Student: The target is a DUF4393 domain-containing protein from an unclassified Acidovorax, or possibly one domain of it. What is the site like?

Target: MDDDAMVEGAKAIQEVAKTANTGLETLQKSGGYLAQLFSGVLEQWFGIKEDNLRFKRASNLFKLHQKLEAELHNLGVPQSKLDELPLNFLLPALSEASLEGDEEVLEIWARLVANSVQSGKPRVAFVSILKEMTPLDARVFAAIYSISSPSGRFVQVAIEGLPDKVEIIQEREYSRPSSEVIESLANLERLGIIAFGTSWSGGEVFERANQTTLGQALFNAIKPHNDTIMTSS

Starting minibinder: SAEELRALFKNENVYEVFSYGLSAALENPELDDEDVYEEIMEEIEERLKEYGDEAAEELEELGLDEIENLNVAFIVYLFSQ

A model of the two together, with the target as the first chain:
Amino acid sequence: MDDDAMVEGAKAIQEVAKTANTGLETLQKSGGYLAQLFSGVLEQWFGIKEDNLRFKRASNLFKLHQKLEAELHNLGVPQSKLDELPLNFLLPALSEASLEGDEEVLEIWARLVANSVQSGKPRVAFVSILKEMTPLDARVFAAIYSISSPSGRFVQVAIEGLPDKVEIIQEREYSRPSSEVIESLANLERLGIIAFGTSWSGGEVFERANQTTLGQALFNAIKPHNDTIMTSS
Amino acid sequence: SAEELRALFKNENVYEVFSYGLSAALENPELDDEDVYEEIMEEIEERLKEYGDEAAEELEELGLDEIENLNVAFIVYLFSQ
């Protein structure tokens, strides 16, 4: 094999590696709407030298892209309607979701974006709240809001057995949940998406969690489209 | 160029290595830990070397920073499919 041919081959490969940014811009323009949006966000981060997390963010955005596609499809919402979201909601949501490694929480981010397009009610506060929730917080929160009264009024949910068992508080004795769940409830209360009664001045989590207006609004923004059933058209 | 990137990732050996890299990143919530990140990047380099493909061998010589850029480029390539 010629020494000159090997040198020219090595130079060609090196030129591909050195021009990755230029190739990325061209690839970004060739995709569909959602691909262009996510690629544009990546391009913005790609130029930031101090962001050592570029690969992590890109990988999480790839997963988010797949989940958001599925959510929009399930809702029957065209991807182009993402233009209707304010950038001061959409860009922070993508930025925070790009740091999320947990699959369940990432699905919640995808639902937040998709449901906000459908409802037309994006709230920047939801981004701030969701970024401070752990996977356990998300499960406990979802459990508390999985139950409602027939009257439509907010209910008080027994904390025993959360997130696995959900019941409206009754006149009986309840045991305490695990310390992990108690810490989760405290964080959810701090975020304003549940509340404890005014008699809780002793600092301990008592028997019940109250649904709140803010919590109901967040739940509506992140709940699954639907898990019903059936193949009924 | 974009054409060169498309040709690169259509190489099945290269594609499989960067596909491993993406899967590893998605399965590791601790990717922001530098030790975990470096382990994954070193595995990518080892897999490029293992395939023995001329393109893969040239890519393994680039160092971790340049491989990271190609990892991101691969993800954008997947967006374009």

Tutor: It is mostly helical, with hydrophobic patches bordered by polar and charged residues. All structures and outcomes here are computed, not measured, with each change judged by how its predicted interface fares.

Student: The starting binder is our reference until something improves on it. What do the substitutions A25→D, L31→A and N69→Y do?

Tutor: They are predicted to be strongly deleterious. In the reference, binder A25 and L31 lie against target F55, L31 also meets target K56, and binder N69 touches target F46. The variant has no reliable pose. A charge beside the F55 ring, a shortened leucine or a bulky tyrosine could each be responsible.

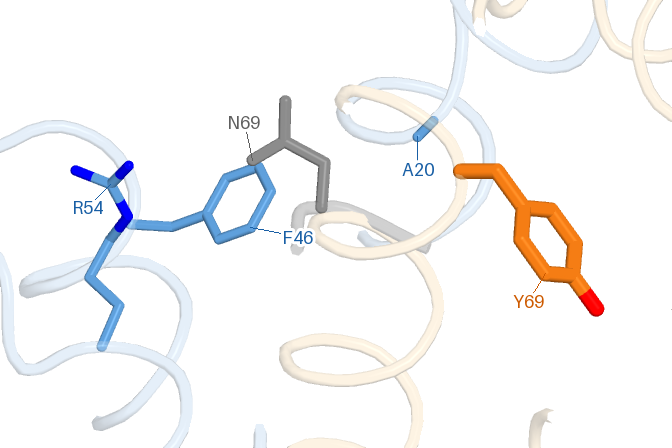
N69→Y overlaid on the reference pose near target A20, F46 and R54, with the old side chain gray, the new one orange and target residues blue. Throughout, dashed lines are the polar contacts of just the one model drawn; the text follows the consensus of the predictions, so the two can differ.

Student: And L8→Y, I75→Y and F79→N?

Tutor: This trial is also predicted to be strongly deleterious, leaving the binder's placement uncertain. Binder L8 only grazes target V16, but I75 contacts target F55, A58, S59 and F62, and F79 nestles among target A35, F38, L42, F62 and H65. Asparagine probably fills that hydrophobic pocket poorly, though either tyrosine might also crowd its neighbours.

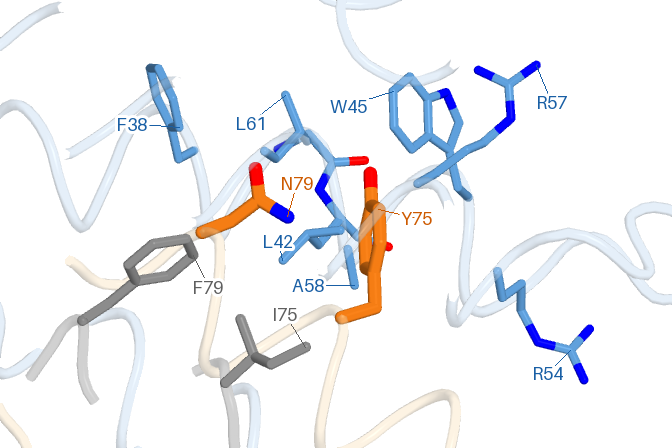
F79→N and I75→Y overlaid on the reference pose, with target F38, L42, A58 and L61.

Student: What about E4→D, L5→F and N69→Q?

Tutor: The prediction is strongly deleterious, with no dependable pose. Binder E4 and L5 originally share target V16, and L5 also reaches target G23 and L27. A rigid ring may not fit there, but the shorter acid and the longer amide beside target F46 are suspects too.

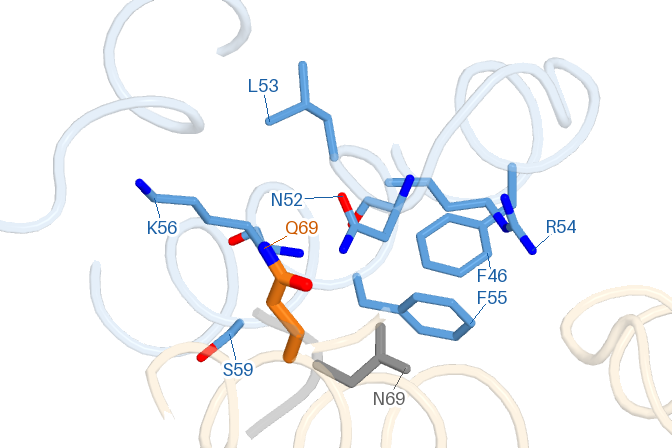
N69→Q with target F46, R54 and F55.

Student: How does Y37→I fare alone?

Tutor: It is predicted to be strongly deleterious. Binder Y37 rests against target F55, and with isoleucine no convincing complex forms. Isoleucine is hydrophobic but shorter and branched, so the ring's reach or flat face may matter.

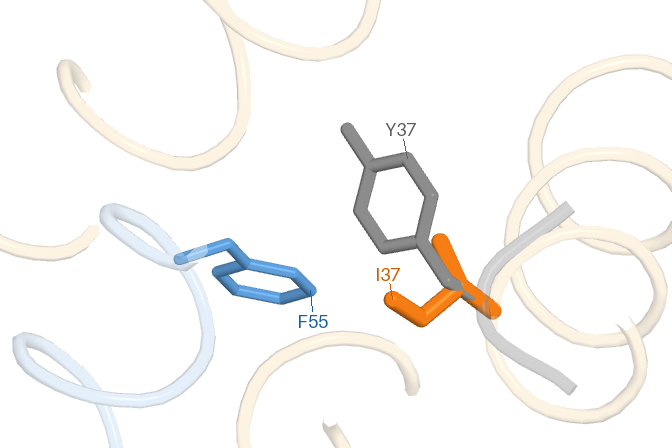
Y37→I overlaid on the reference pose beside target F55.

Student: What follows from N69→H, A73→V and F79→I?

Tutor: Together they are predicted to be highly deleterious, and the pose is unresolved. Isoleucine may underfill the pocket that binder F79 occupies. However, valine adds bulk where binder A73 skims target L24 and L27, and histidine alters the contact with target F46.

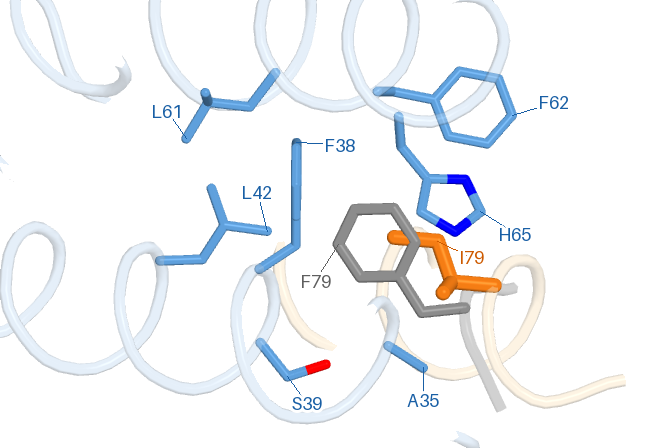
F79→I with target A35, F38, L42, F62 and H65.

Student: And the charge reversal K49→E?

Tutor: That is predicted to be deleterious. Binder K49 has no consistent target partner, yet the variant lacks a trustworthy pose. The contacts do not explain this.

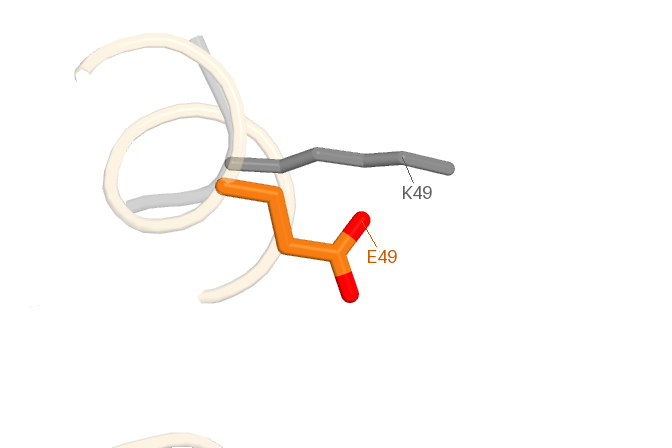
K49→E overlaid on the reference pose, with no target residue near enough to draw.

Student: What happens with E68→Q, N71→V and L78→Y?

Tutor: The combination is predicted to be deleterious, with no settled placement. Binder E68 forms a salt bridge with target R54 and a hydrogen bond to the backbone of target F55. Uncharged glutamine cannot keep the salt bridge, a plausible cost. But binder N71 touches target F55 and L78 touches target F62, so those changes may contribute.

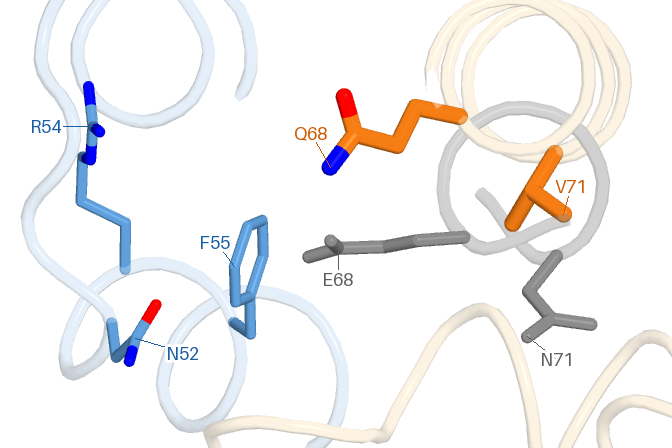
E68→Q and N71→V with target N52, R54 and F55.

Student: What does N71→M do?

Tutor: It is predicted to be beneficial and becomes the reference. Both side chains touch target F55, but flexible, nonpolar methionine probably suits the ring better than an amide does. Meanwhile binder L26 gains contact with target F62, and binder I75 loses contact with target F55.

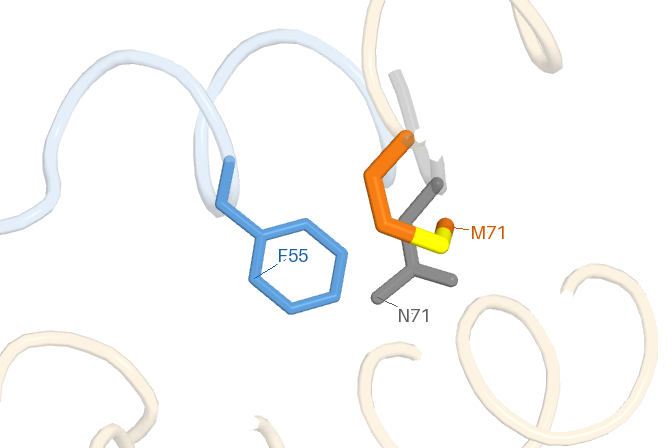
N71→M beside target F55.

Student: From there, what about A24→V, E61→G and M71→F?

Tutor: These are predicted to be strongly beneficial, and all three carry into the new reference. Binder F71 reaches target A58 and S59 as well as F55. Neither V24 nor G61 has a steady target contact, and the old E61 only brushed target Q14.

The interface also shifts. Binder D33 gains hydrogen bonds to the backbone of target N52 and L53, while binder A25 and L31 leave target F55, and binder L26 leaves target F62. The ring's wider coverage is a plausible cause, but this trial cannot separate the three substitutions.

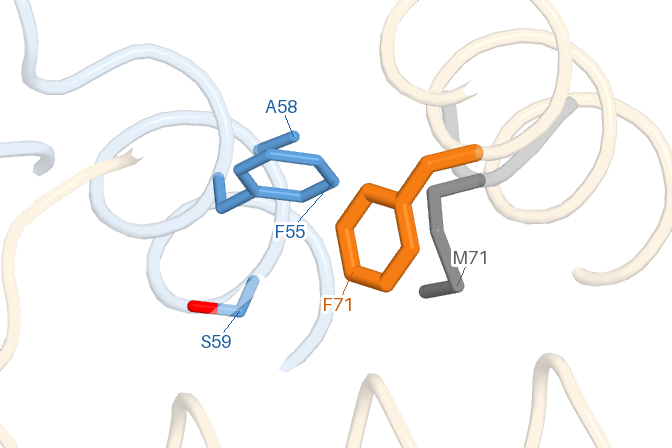
M71→F with target F55, A58 and S59.

Student: What is the effect of F71→L?

Tutor: On its own, it is predicted to be strongly deleterious. Leucine keeps target F55 but loses A58 and S59. Binder I40 and I67 also lose target F55, although binder L22 and A25 gain it, and binder D33 gives up a contact with target R54 while gaining a hydrogen bond to the backbone of target K56. With F71 still in the reference, this suggests that its size and shape matter beyond hydrophobicity.

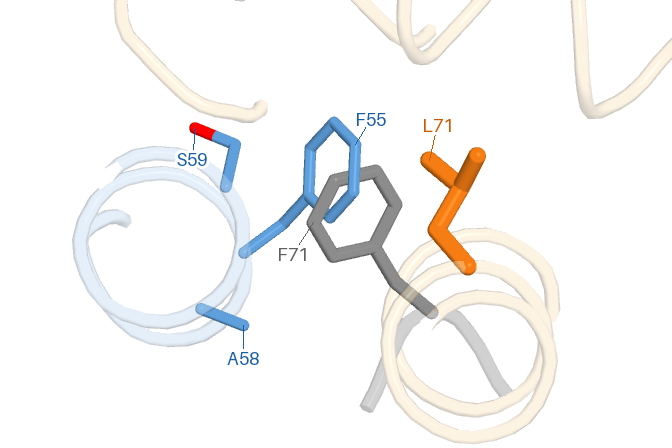
F71→L with target F55, A58 and S59.

Student: And D32→E, D33→E and L70→F?

Tutor: A strongly deleterious effect is predicted, without a credible pose. In the reference, binder D32 hardly meets target N52, but D33 hydrogen bonds along the target backbone from N52 to F55. An extra methylene could misalign that network. Phenylalanine might equally crowd target V16 and A17, where binder L70 sits.

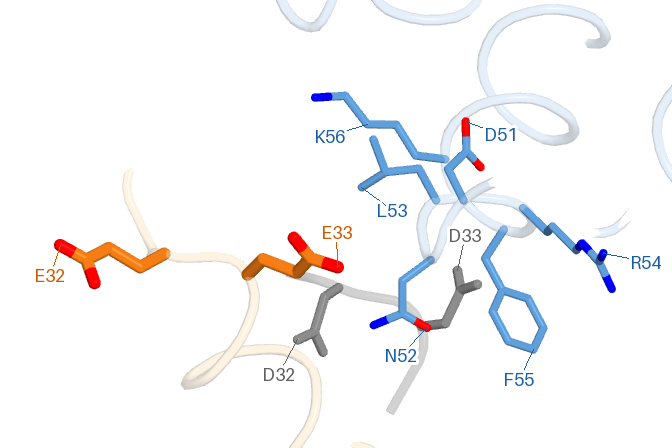
D33→E and D32→E overlaid on the reference pose, with target N52, L53, R54 and F55.

Student: How do A2→D, I40→H and I67→A turn out?

Tutor: They are predicted to be strongly deleterious, and the binder cannot be placed with confidence. Binder A2 lies against target T26 and L27, while I40 and I67 flank target F55. Each substitution makes a nonpolar contact residue more polar or smaller, so any of them could cost packing.

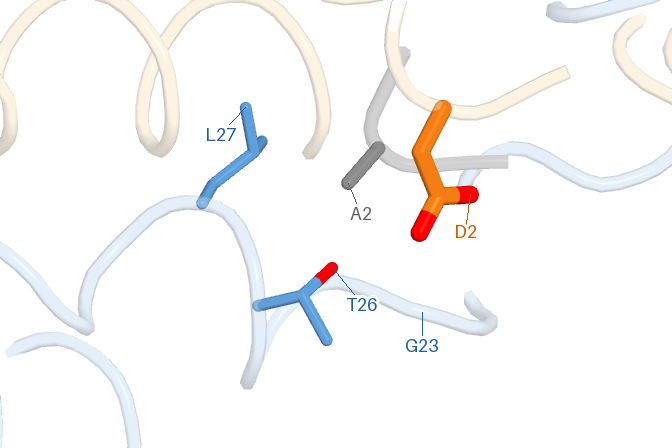
A2→D overlaid on the reference pose near target G23, T26 and L27.

Student: What about E34→F?

Tutor: It is predicted to be neutral, so the reference stays. Binder E34 only grazes target N52, and phenylalanine finds no lasting partner. An added ring apparently offers little without a surface to rest on.

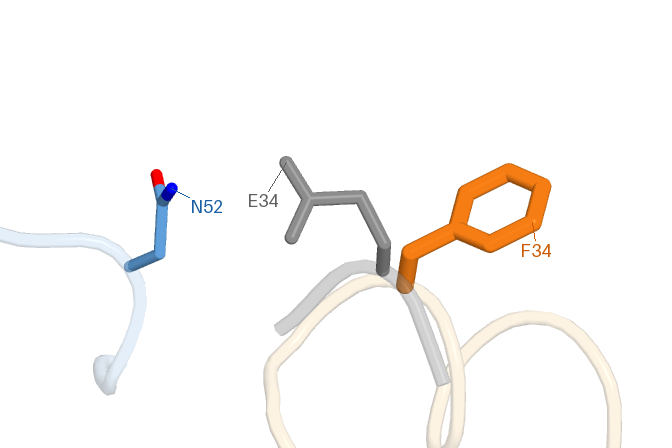
E34→F near target N52.

Student: And F71→E?

Tutor: This substitution is predicted to be strongly deleterious, with no reliable pose. It replaces the ring covering target F55, A58 and S59 with a carboxylate, which probably loses packing and is costly to bury.

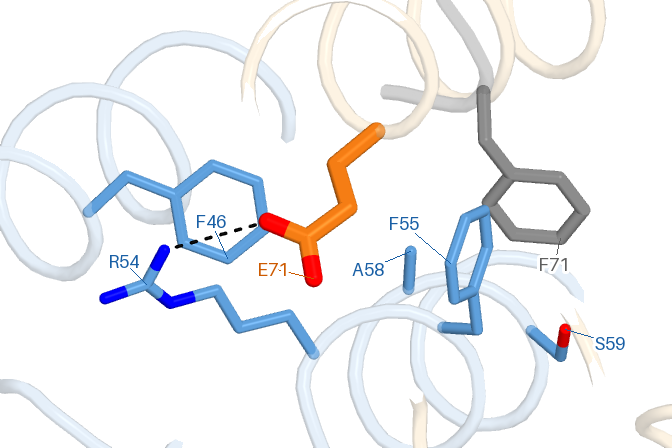
F71→E with target F46, R54, F55, A58 and S59.

Student: What comes of A2→I, E4→D and I75→N?

Tutor: The set is predicted to be strongly deleterious. Binder I2 keeps target L27 but loses T26, and binder D4 drops a faint contact with target V16. Binder I75 touches target L42 and F62 in the reference, whereas N75 meets only target A58. Losing that hydrophobic packing is a likely cause, though it is not isolated.

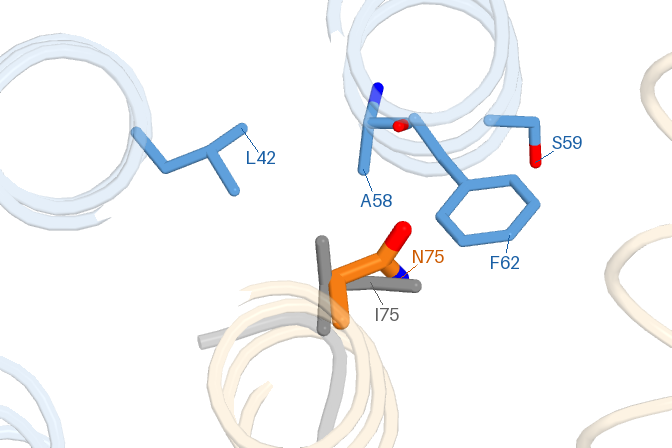
I75→N with target L42, A58, S59 and F62.

Student: And L26→Y, E34→K and L59→A?

Tutor: Strongly deleterious is the prediction, and the pose is uncertain. Binder L26 fits against target S59 and K63, where tyrosine may be too large. Binder E34 is peripheral and L59 has no steady target contact, but the charge reversal or a loss of packing within the binder could matter.

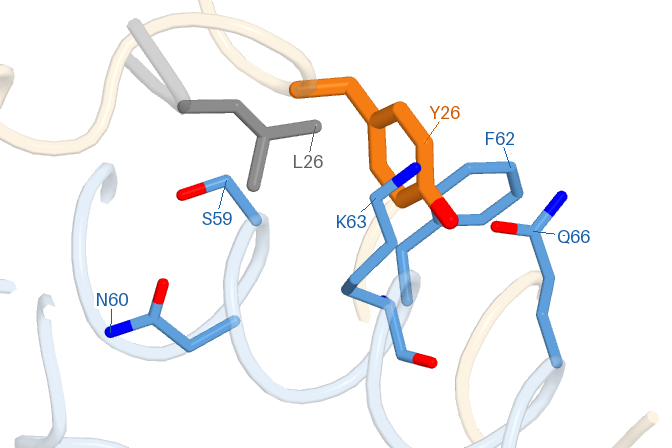
L26→Y overlaid on the reference pose, with target S59, F62 and K63.

Student: What do A2→L, L8→F and E58→S do?

Tutor: They are predicted to be deleterious. Binder L2 keeps target T26 and L27, but F8 retains only target I13, losing A12 and V16. Binder S58 keeps target A10 and adds I13 and a backbone hydrogen bond with target Q14. Elsewhere, binder E4, E66 and N69 gain contacts, while binder R6 loses target L27 and binder L62 loses target I13. The gains may not repay the lost hydrophobic packing.

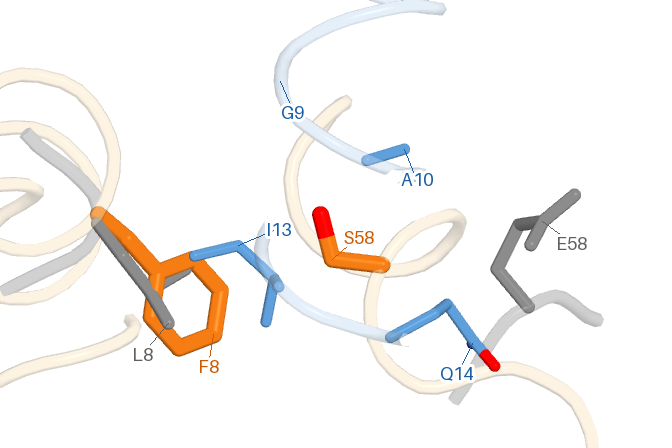
E58→S and L8→F, with the old binder overlaid on the new pose, near target G9, A10, I13 and Q14.

Student: Which design is best overall?

Tutor: The one carrying A24→V, E61→G and N71→F relative to the start. Its predicted interface is confident and much improved.

Final binder: SAEELRALFKNENVYEVFSYGLSVALENPELDDEDVYEEIMEEIEERLKEYGDEAAEELEGLGLDEIENLFVAFIVYLFSQ

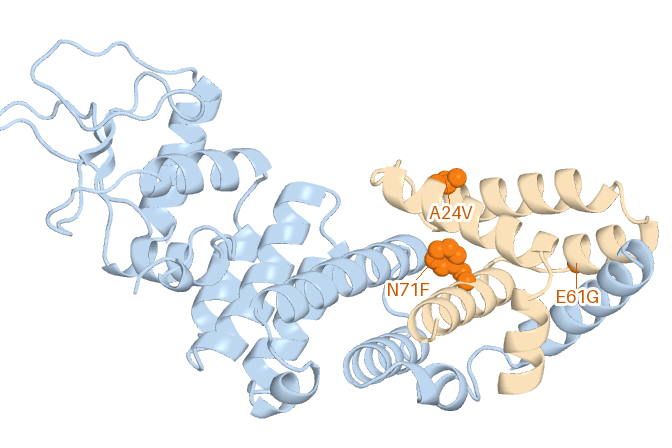
The final complex, with the target pale blue, the binder pale orange and side chains that differ from the start as orange spheres.

Student: So what does this target want from a binder?

Tutor: The predictions favor a hydrophobic enclosure around target F55. The clearest preference is phenylalanine at binder 71, spanning target F55, A58 and S59, with binder V36, I40, L64 and I67 also surrounding F55. Single substitutions further favor keeping binder Y37 and K49, although neither is among the final contacts.

The other preferences are less certain, since they rest on contacts and combined substitutions. Binder I75 and F79 supply nonpolar bulk against target L42 and F62, while binder L5, L8 and L70 cover target V16. At the polar edge, the model favors a short acid at binder 33 along the target's N52 to F55 backbone, and acids at binder 65 and 68 to pair with target K49 and R54.

The predictions argue against leucine or glutamate at binder 71 and, more tentatively, against polar residues at 75 and 79 or larger rings where leucines already fit.